# Reviewing substitutions in a minibinder against NleG

The target is the non-LEE-encoded effector NleG from Escherichia coli.

Target sequence: MLRNRILSALPGMGGRNSLQEKISECAFTVDIEKLQCPITLEQPEKGIFVKNSDGSDVCTLFDAAAFSRLTGEDLPHPLTREPITSSMIVSQEQCIYDQAKGNFVIK

Starting binder sequence: NEDRREFERIYRRLLRIISEYNSGASSAAAERYSRDQLKNIVEIVRIFFRTESEEIRELRRMLQ

The predicted pose of the binder on its target:
């Protein structure tokens, strides 16, 4: 079976190295049923939580490899079109599912 | 090849979601995204797979 192997990182120079380090620190194995990644449109095996913008408490679950590639291509957040910064990447422990919003939020 | 098959799986998921969105179907995925967000996702997928295929053109037309 072909499993989401095609979205490898293309690390850039300088600032992208900082983002890639943060991705490595914050990526986690997804072990519960959760929302789909907006890039791959399926639940990731290895995920990462990313704030929808710098000032947002709402977080989106991404496949970690797809998100790494998104930042390597210097593309904006797919849902908000905001530039992605390292402060938008949060750890698994910082997020909880908010049923009223239908998404994850910062605790 | 592996990249083409992965693209086709993502394309089929997008096609289903956009079709549901356009028909007003009540599904969590179709209700989760706005039209502009779906356009963004299509363009990200195009860039990731380096493809200007008929599948991408179809998805764009569906979102006009």
């Amino acid at each position: 079976m072909l499993r989401n192997r095609i979205l490898s990182a293309l690390p850039g120079m300088g600032g992208r190295n900082s983002l890639q380090e943060k991705i490595s620190e914050c990526a986690f194995t997804v072990d519960i049923e959760k929302l789909q990644c907006p890039i791959t449109l399926e639940q990731p095996e290895k995920g990462i939580f990313v704030k929808n913008s710098d000032g947002s408490d709402v977080c989106t679950l991404f496949d970690a490899a797809a998100f790494s590639r998104l930042t390597g291509e210097d593309l904006p957040h797919p849902l908000t079109r905001e530039p992605i910064t390292s402060s938008m990447i949060v750890s698994q422990e910082q997020c909880i599912y908010d049923q009223a919003k239908g998404n994850f939020v910062i605790k | 090849n592996e990249d083409r098959r992965e693209f086709e799986r993502i394309y089929r998921r997008l096609l289903r979601i956009i079709s549901e969105y356009n028909s007003g179907a009540s599904s969590a995925a179709a209700e989760r995204y706005s039209r502009d967000q779906l356009k963004n996702i299509v363009e990200i997928v195009r860039i990731f797979f380096r493809t200007e295929s008929e599948e991408i053109r179809e998805l764009r037309r569906m979102l006009q």

All structures, and all judgments of how a substitution affects binding, are computed rather than measured.

## Round 1: I17T and Y33D

The I17T/Y33D mutant should bind far less avidly than the starting design, which remains the running best. Originally, binder Ile17 in helix 1 rests against target Leu41, and the binder's loop residue Tyr33 covers target Pro38 and Leu79. The mutant cannot be placed reliably on NleG. Smaller, more polar side chains probably suit this nonpolar surface poorly, though the two effects cannot be separated.

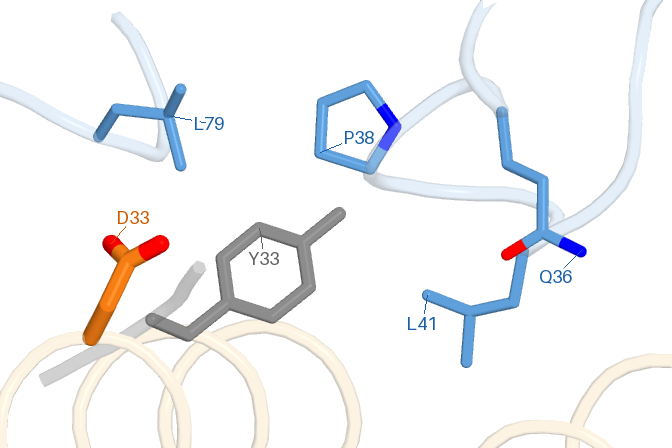
Y33D laid onto the earlier pose near target Gln36, Pro38, Leu41 and Leu79, with the old side chain gray, the new one orange and target residues blue. Each close-up shows one of several predicted models, with close polar atoms joined by dashes; the discussion ignores those that don't recur across predictions.

## Round 2: L15K

Where L15K is made, predicted affinity slips. Neither leucine nor lysine at this helix 1 position keeps a contact with NleG, but binder Tyr33 loses touch with target Pro38. The cost may be indirect, through a change in how the binder's helices settle together.

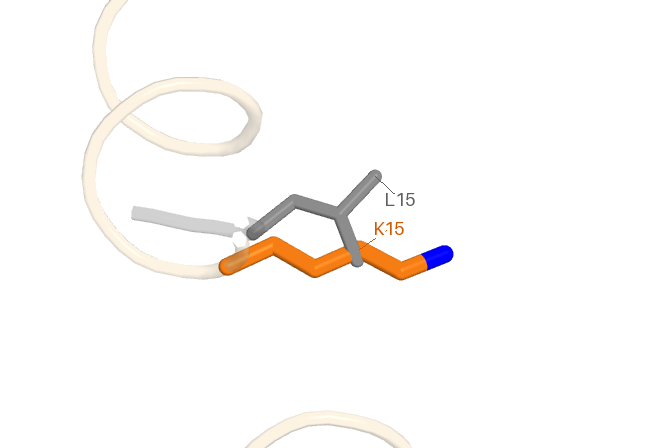
L15K, with no target residue near enough to draw.

## Round 3: L14Y

With L14Y in place, the binder is expected to underperform the running best. Tyrosine keeps this helix 1 position against target Leu41 and adds a hydrogen bond to the backbone of target Ile39, but binder Ile10 comes away from target Thr40. The bulkier ring may disturb neighboring packing by more than the new bond repays.

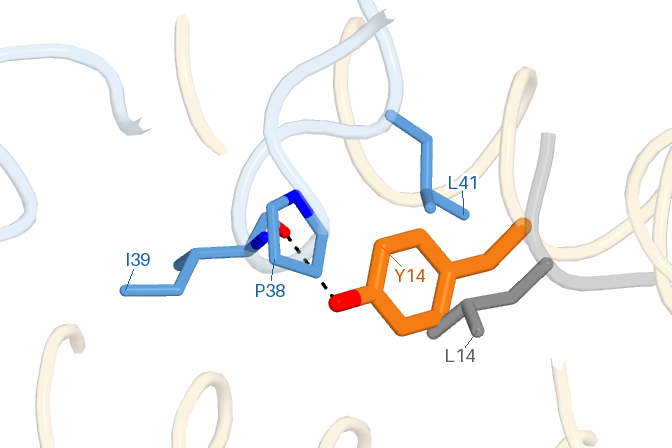
L14Y beside target Pro38, Ile39 and Leu41.

## Round 4: E2D

The binder carrying E2D roughly matches the running best in predicted binding and is not kept. The substitution shortens an acidic side chain at the start of helix 1, where neither version engages the target steadily.

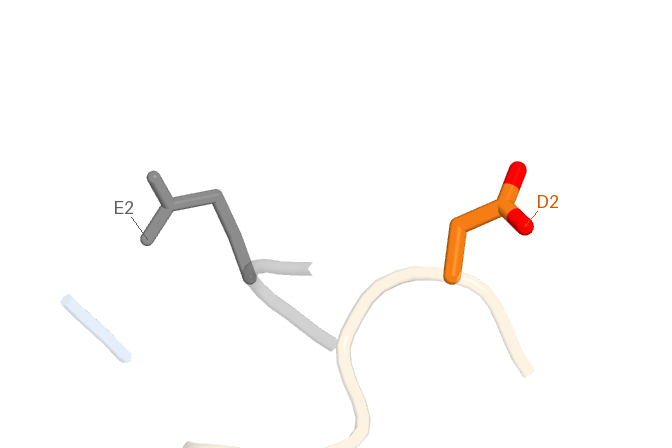
E2D, with the old binder laid onto the new pose and no target residue close enough to draw.

## Round 5: I44K

With I44K, affinity will probably decrease sharply. Binder Ile44 in helix 3 sits among target Ile39, Leu70 and Pro78, and the lysine variant has no dependable bound arrangement. The likely problem is burying a charge in a hydrophobic patch that cannot compensate for its lost hydration.

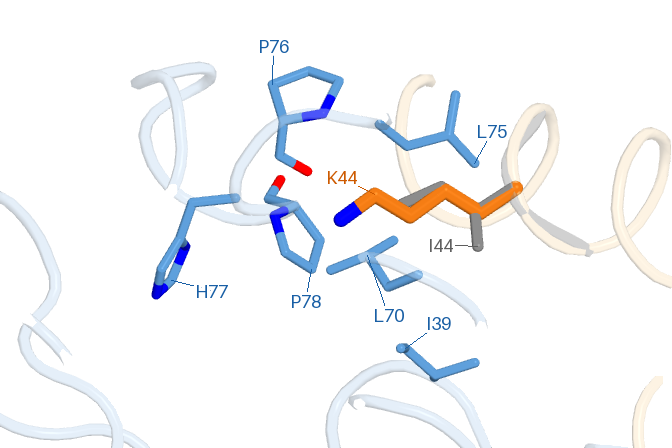
I44K laid onto the earlier pose, among target residues including Ile39, Leu70 and Pro78.

## Round 6: I47V

The I47V mutant should bind more avidly than the running best. Binder Ile47 in helix 3 leans on target Leu75; valine preserves that contact and also meets target Glu73. The shorter branched side chain may let the helix sit closer in this setting. I47V is carried forward.

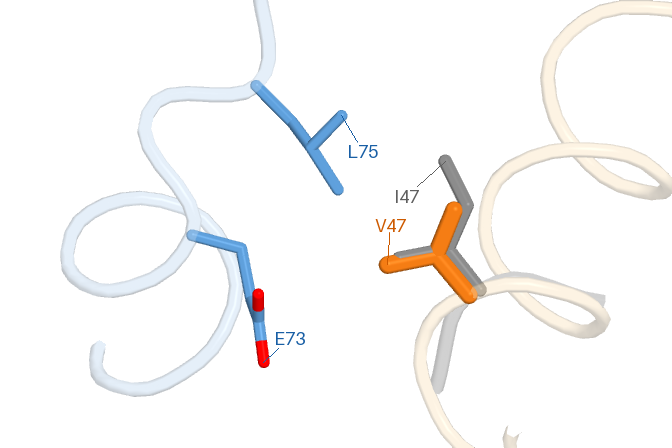
I47V beside target Glu73 and Leu75.

## Round 7: I10V and A29L

Where I10V and A29L are made together, computed affinity falls. Binder Val10 in helix 1 still meets target Thr40, while Leu29 in helix 2 lies against target Gln36, which alanine only grazes.

Elsewhere, binder Ile41 and Ile44 gain contacts with target Leu79 and Pro76, respectively. However, binder Tyr33 leaves target Pro38, and binder Gln37 and Asn40 lose their hydrogen bonds to the target backbone at Leu79 and Pro78. These losses plausibly outweigh the extra packing, but neither substitution can be blamed alone.

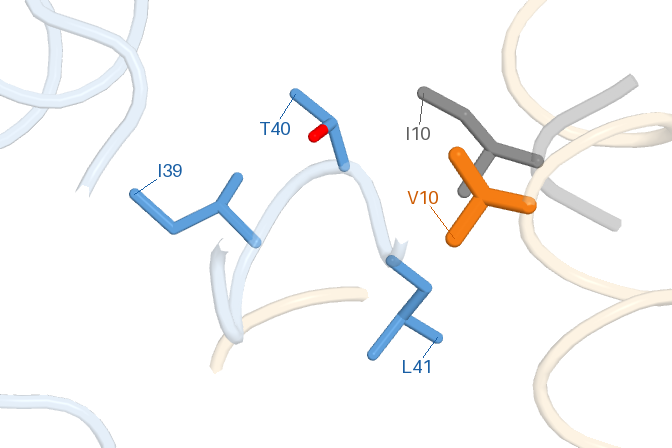
I10V near target Ile39, Thr40 and Leu41.

## Round 8: R13K

With R13K in place, the binder is predicted to perform about as well as the running best. Binder Arg13 in helix 1 lies along target Leu41 and Glu42, forming a salt bridge to Glu42 and a hydrogen bond to the Thr40 backbone. Lysine retains the bridge and the Leu41 contact, and bonds to the Leu41 backbone instead. Either long, positive side chain appears to serve, and arginine stays.

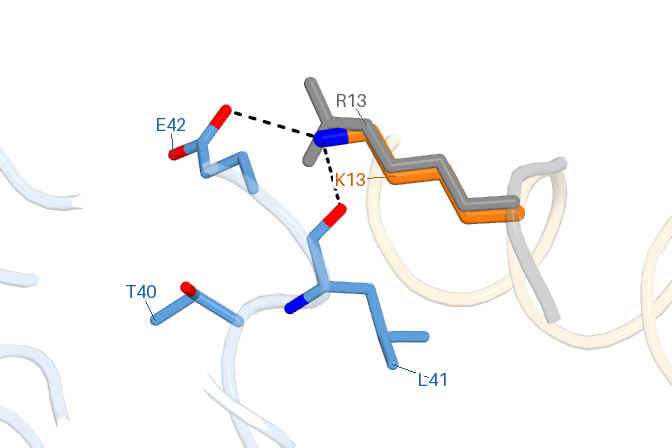
R13K beside target Thr40, Leu41 and Glu42.

## Round 9: Q37L

The binder carrying Q37L falls far below the running best in modelled binding. Binder Gln37 in helix 3 both touches target Leu79 and hydrogen-bonds to its backbone. Leucine's side chain cannot form that bond, and the variant yields no trustworthy complex, suggesting that the amide helps position the helix.

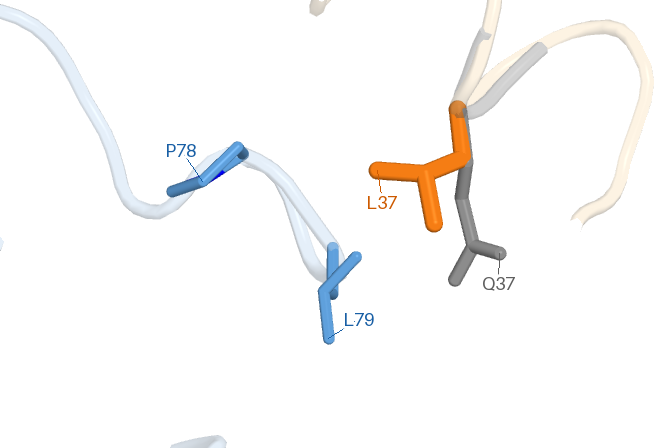
Q37L laid onto the earlier pose beside target Pro78 and Leu79.

## Round 10: D36Q

With D36Q, affinity will probably decrease. Both side chains at this helix 3 position only brush target Arg81, while binder Val47 loses its contact with target Glu73. Removing a negative charge near the arginine may also weaken a loose electrostatic attraction.

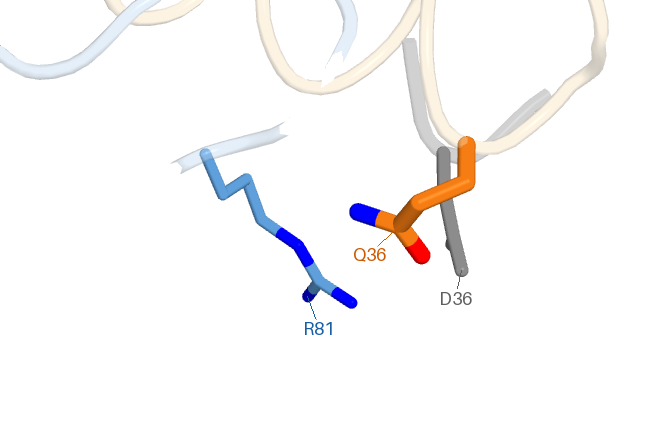
D36Q near target Arg81.

## Round 11: F48L

The F48L mutant should bind more tightly than the running best. Binder Phe48 in helix 3 spreads across target Ile39, Ala66, Arg69, Leu70 and Leu75. Leucine lies against target Arg69, Glu73 and Leu75 and preserves the backbone hydrogen bond to Arg69.

Binder Asp3 gains a salt bridge to target Arg69, although binder Ile44 and Val47 lose their respective contacts with target Ile39 and Glu73. The smaller hydrophobic residue may permit a fit that favors this charge pair. F48L joins I47V in the running best.

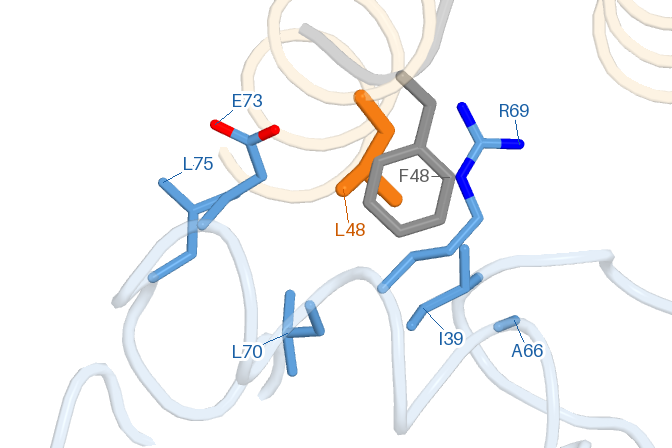
F48L among target Ile39, Ala66, Arg69, Leu70, Glu73 and Leu75.

## Round 12: A29G

Where A29G is made, predicted affinity is essentially preserved. Binder Ala29 in helix 2 only skims target Gln36, so losing that touch with glycine apparently costs little. Alanine is retained.

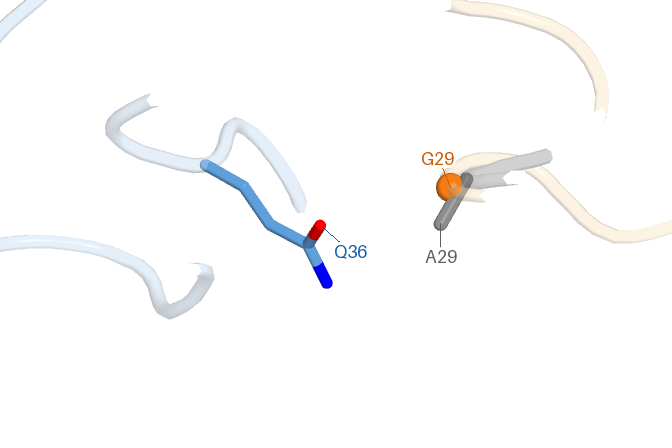
A29G near target Gln36.

## Round 13: I17Q and L48F

With I17Q and L48F in place, the binder is expected to roughly match the running best. Binder Gln17 gives up isoleucine's contact with target Leu41 and scarcely reaches target Gln36. Binder Phe48 regains its broad footprint, and binder Asn40 and Ile44 pick up packing against target Pro78 and Ile39, respectively.

Salt bridges from binder Asp3 to target Arg69 and from binder Asp36 to target Arg81 disappear. Gains and losses may cancel, but the individual effects are unresolved. Neither substitution is kept.

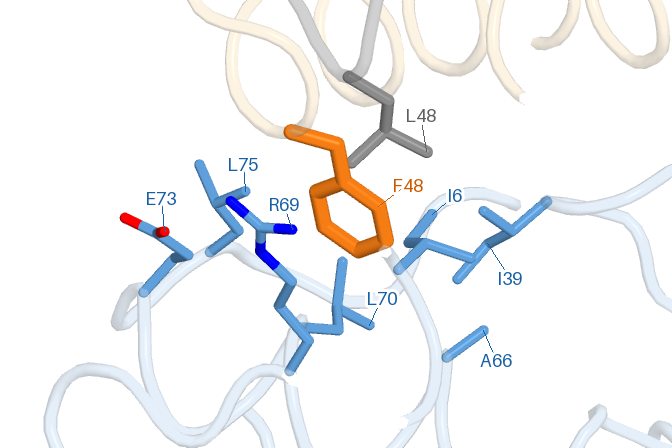
L48F among target residues including Ile39, Ala66, Arg69, Leu70 and Leu75.

## Round 14: I10M and L14G

The binder carrying I10M and L14G is predicted to underperform the running best by a wide margin. Binder Met10 keeps the contact with target Thr40 and extends to Ile39, but binder Gly14 hardly reaches target Leu41. Glycine removes hydrophobic bulk and can destabilize a helix, which could explain the drop, although methionine may contribute too.

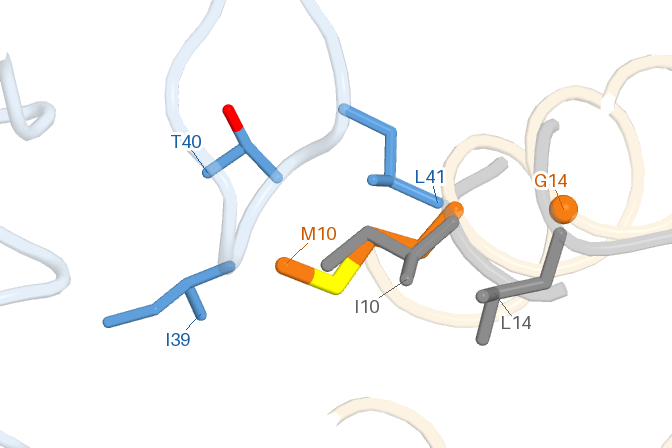
I10M and L14G beside target Ile39, Thr40 and Leu41.

## Round 15: Y21K and V47I

With Y21K and V47I, affinity will probably increase, and both are carried forward. Binder position 21 in helix 1 has no lasting target contact as either tyrosine or lysine, and position 47 meets target Leu75 as either valine or isoleucine.

Valine's contact with target Glu73 has been absent since F48L, so its earlier advantage may have lapsed. Still, the contacts do not explain the gain, and neither substitution can take sole credit.

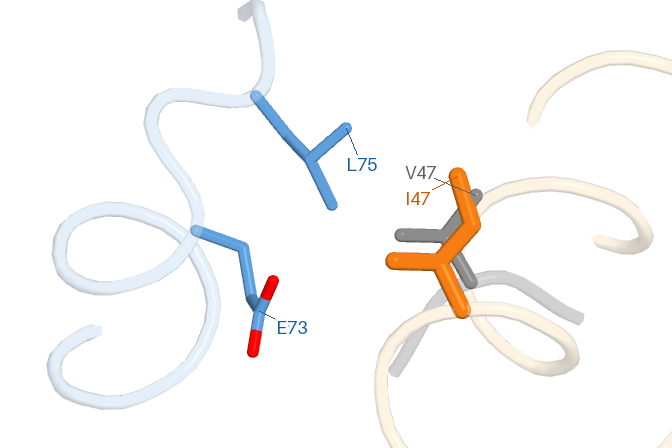
V47I beside target Glu73 and Leu75.

## Round 16: L48N

The L48N mutant should bind much less avidly than the running best. Binder Leu48 nestles against target Arg69, Glu73 and Leu75, whereas the asparagine variant cannot be positioned with any certainty. Asparagine is similar in size but polar, suggesting that this site needs a hydrophobic side chain.

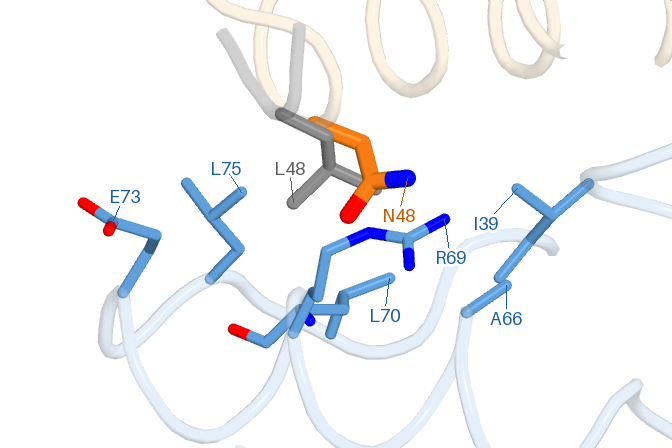
L48N with target Ile39, Ala66, Arg69, Leu70, Glu73 and Leu75.

## The resulting design: Y21K and F48L

The overall best is the round 15 design: NEDRREFERIYRRLLRIISEKNSGASSAAAERYSRDQLKNIVEIVRILFRTESEEIRELRRMLQ

Because position 47 returns to isoleucine, it differs from the start only by Y21K and F48L. It is predicted to bind far better than the starting design, and its interface is modelled with confidence.

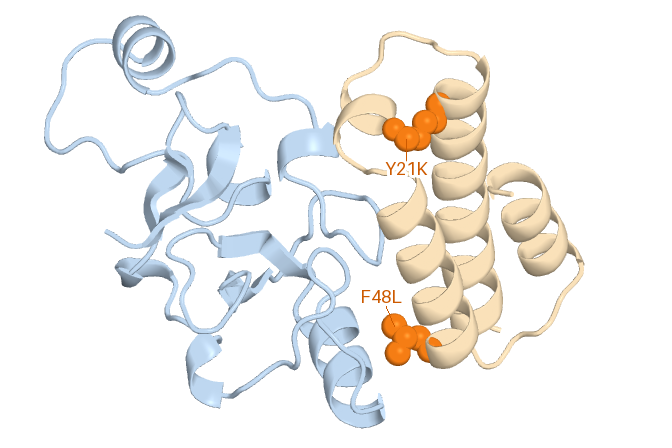
The final complex, with the target pale blue, the binder pale orange and the Y21K and F48L side chains as orange spheres.

## What NleG wants from a binder

The predictions favor hydrophobic side chains in two areas. On binder helix 3, Ile44 meets target Leu70 and Pro78, while Ile47 and Leu48 cover target Leu75. Leucine is favored over phenylalanine at 48 when changed alone, and the choice of isoleucine or valine at 47 may depend on context. In the other area, binder Ile10 meets target Thr40, binder Leu14 and Ile17 cover target Leu41, and binder Tyr33 spans target Pro38, Leu41 and Leu79.

Around these, the favored design uses amides, binder Gln37 and Asn40, to hydrogen-bond to the target backbone at Leu79 and Pro78. It also pairs charges: binder Arg13 (or lysine) with target Glu42, binder Asp3 with target Arg69, and binder Arg50 with target Glu73.

In the binder, the predictions argue against lysine at 44 or 15, asparagine at 48, leucine at 37, tyrosine at 14 and glutamine at 36. They also disfavor the pairs I17T/Y33D, I10V/A29L and I10M/L14G. A new contact alone is a poor guide to predicted affinity, because it can come at the expense of others across the interface.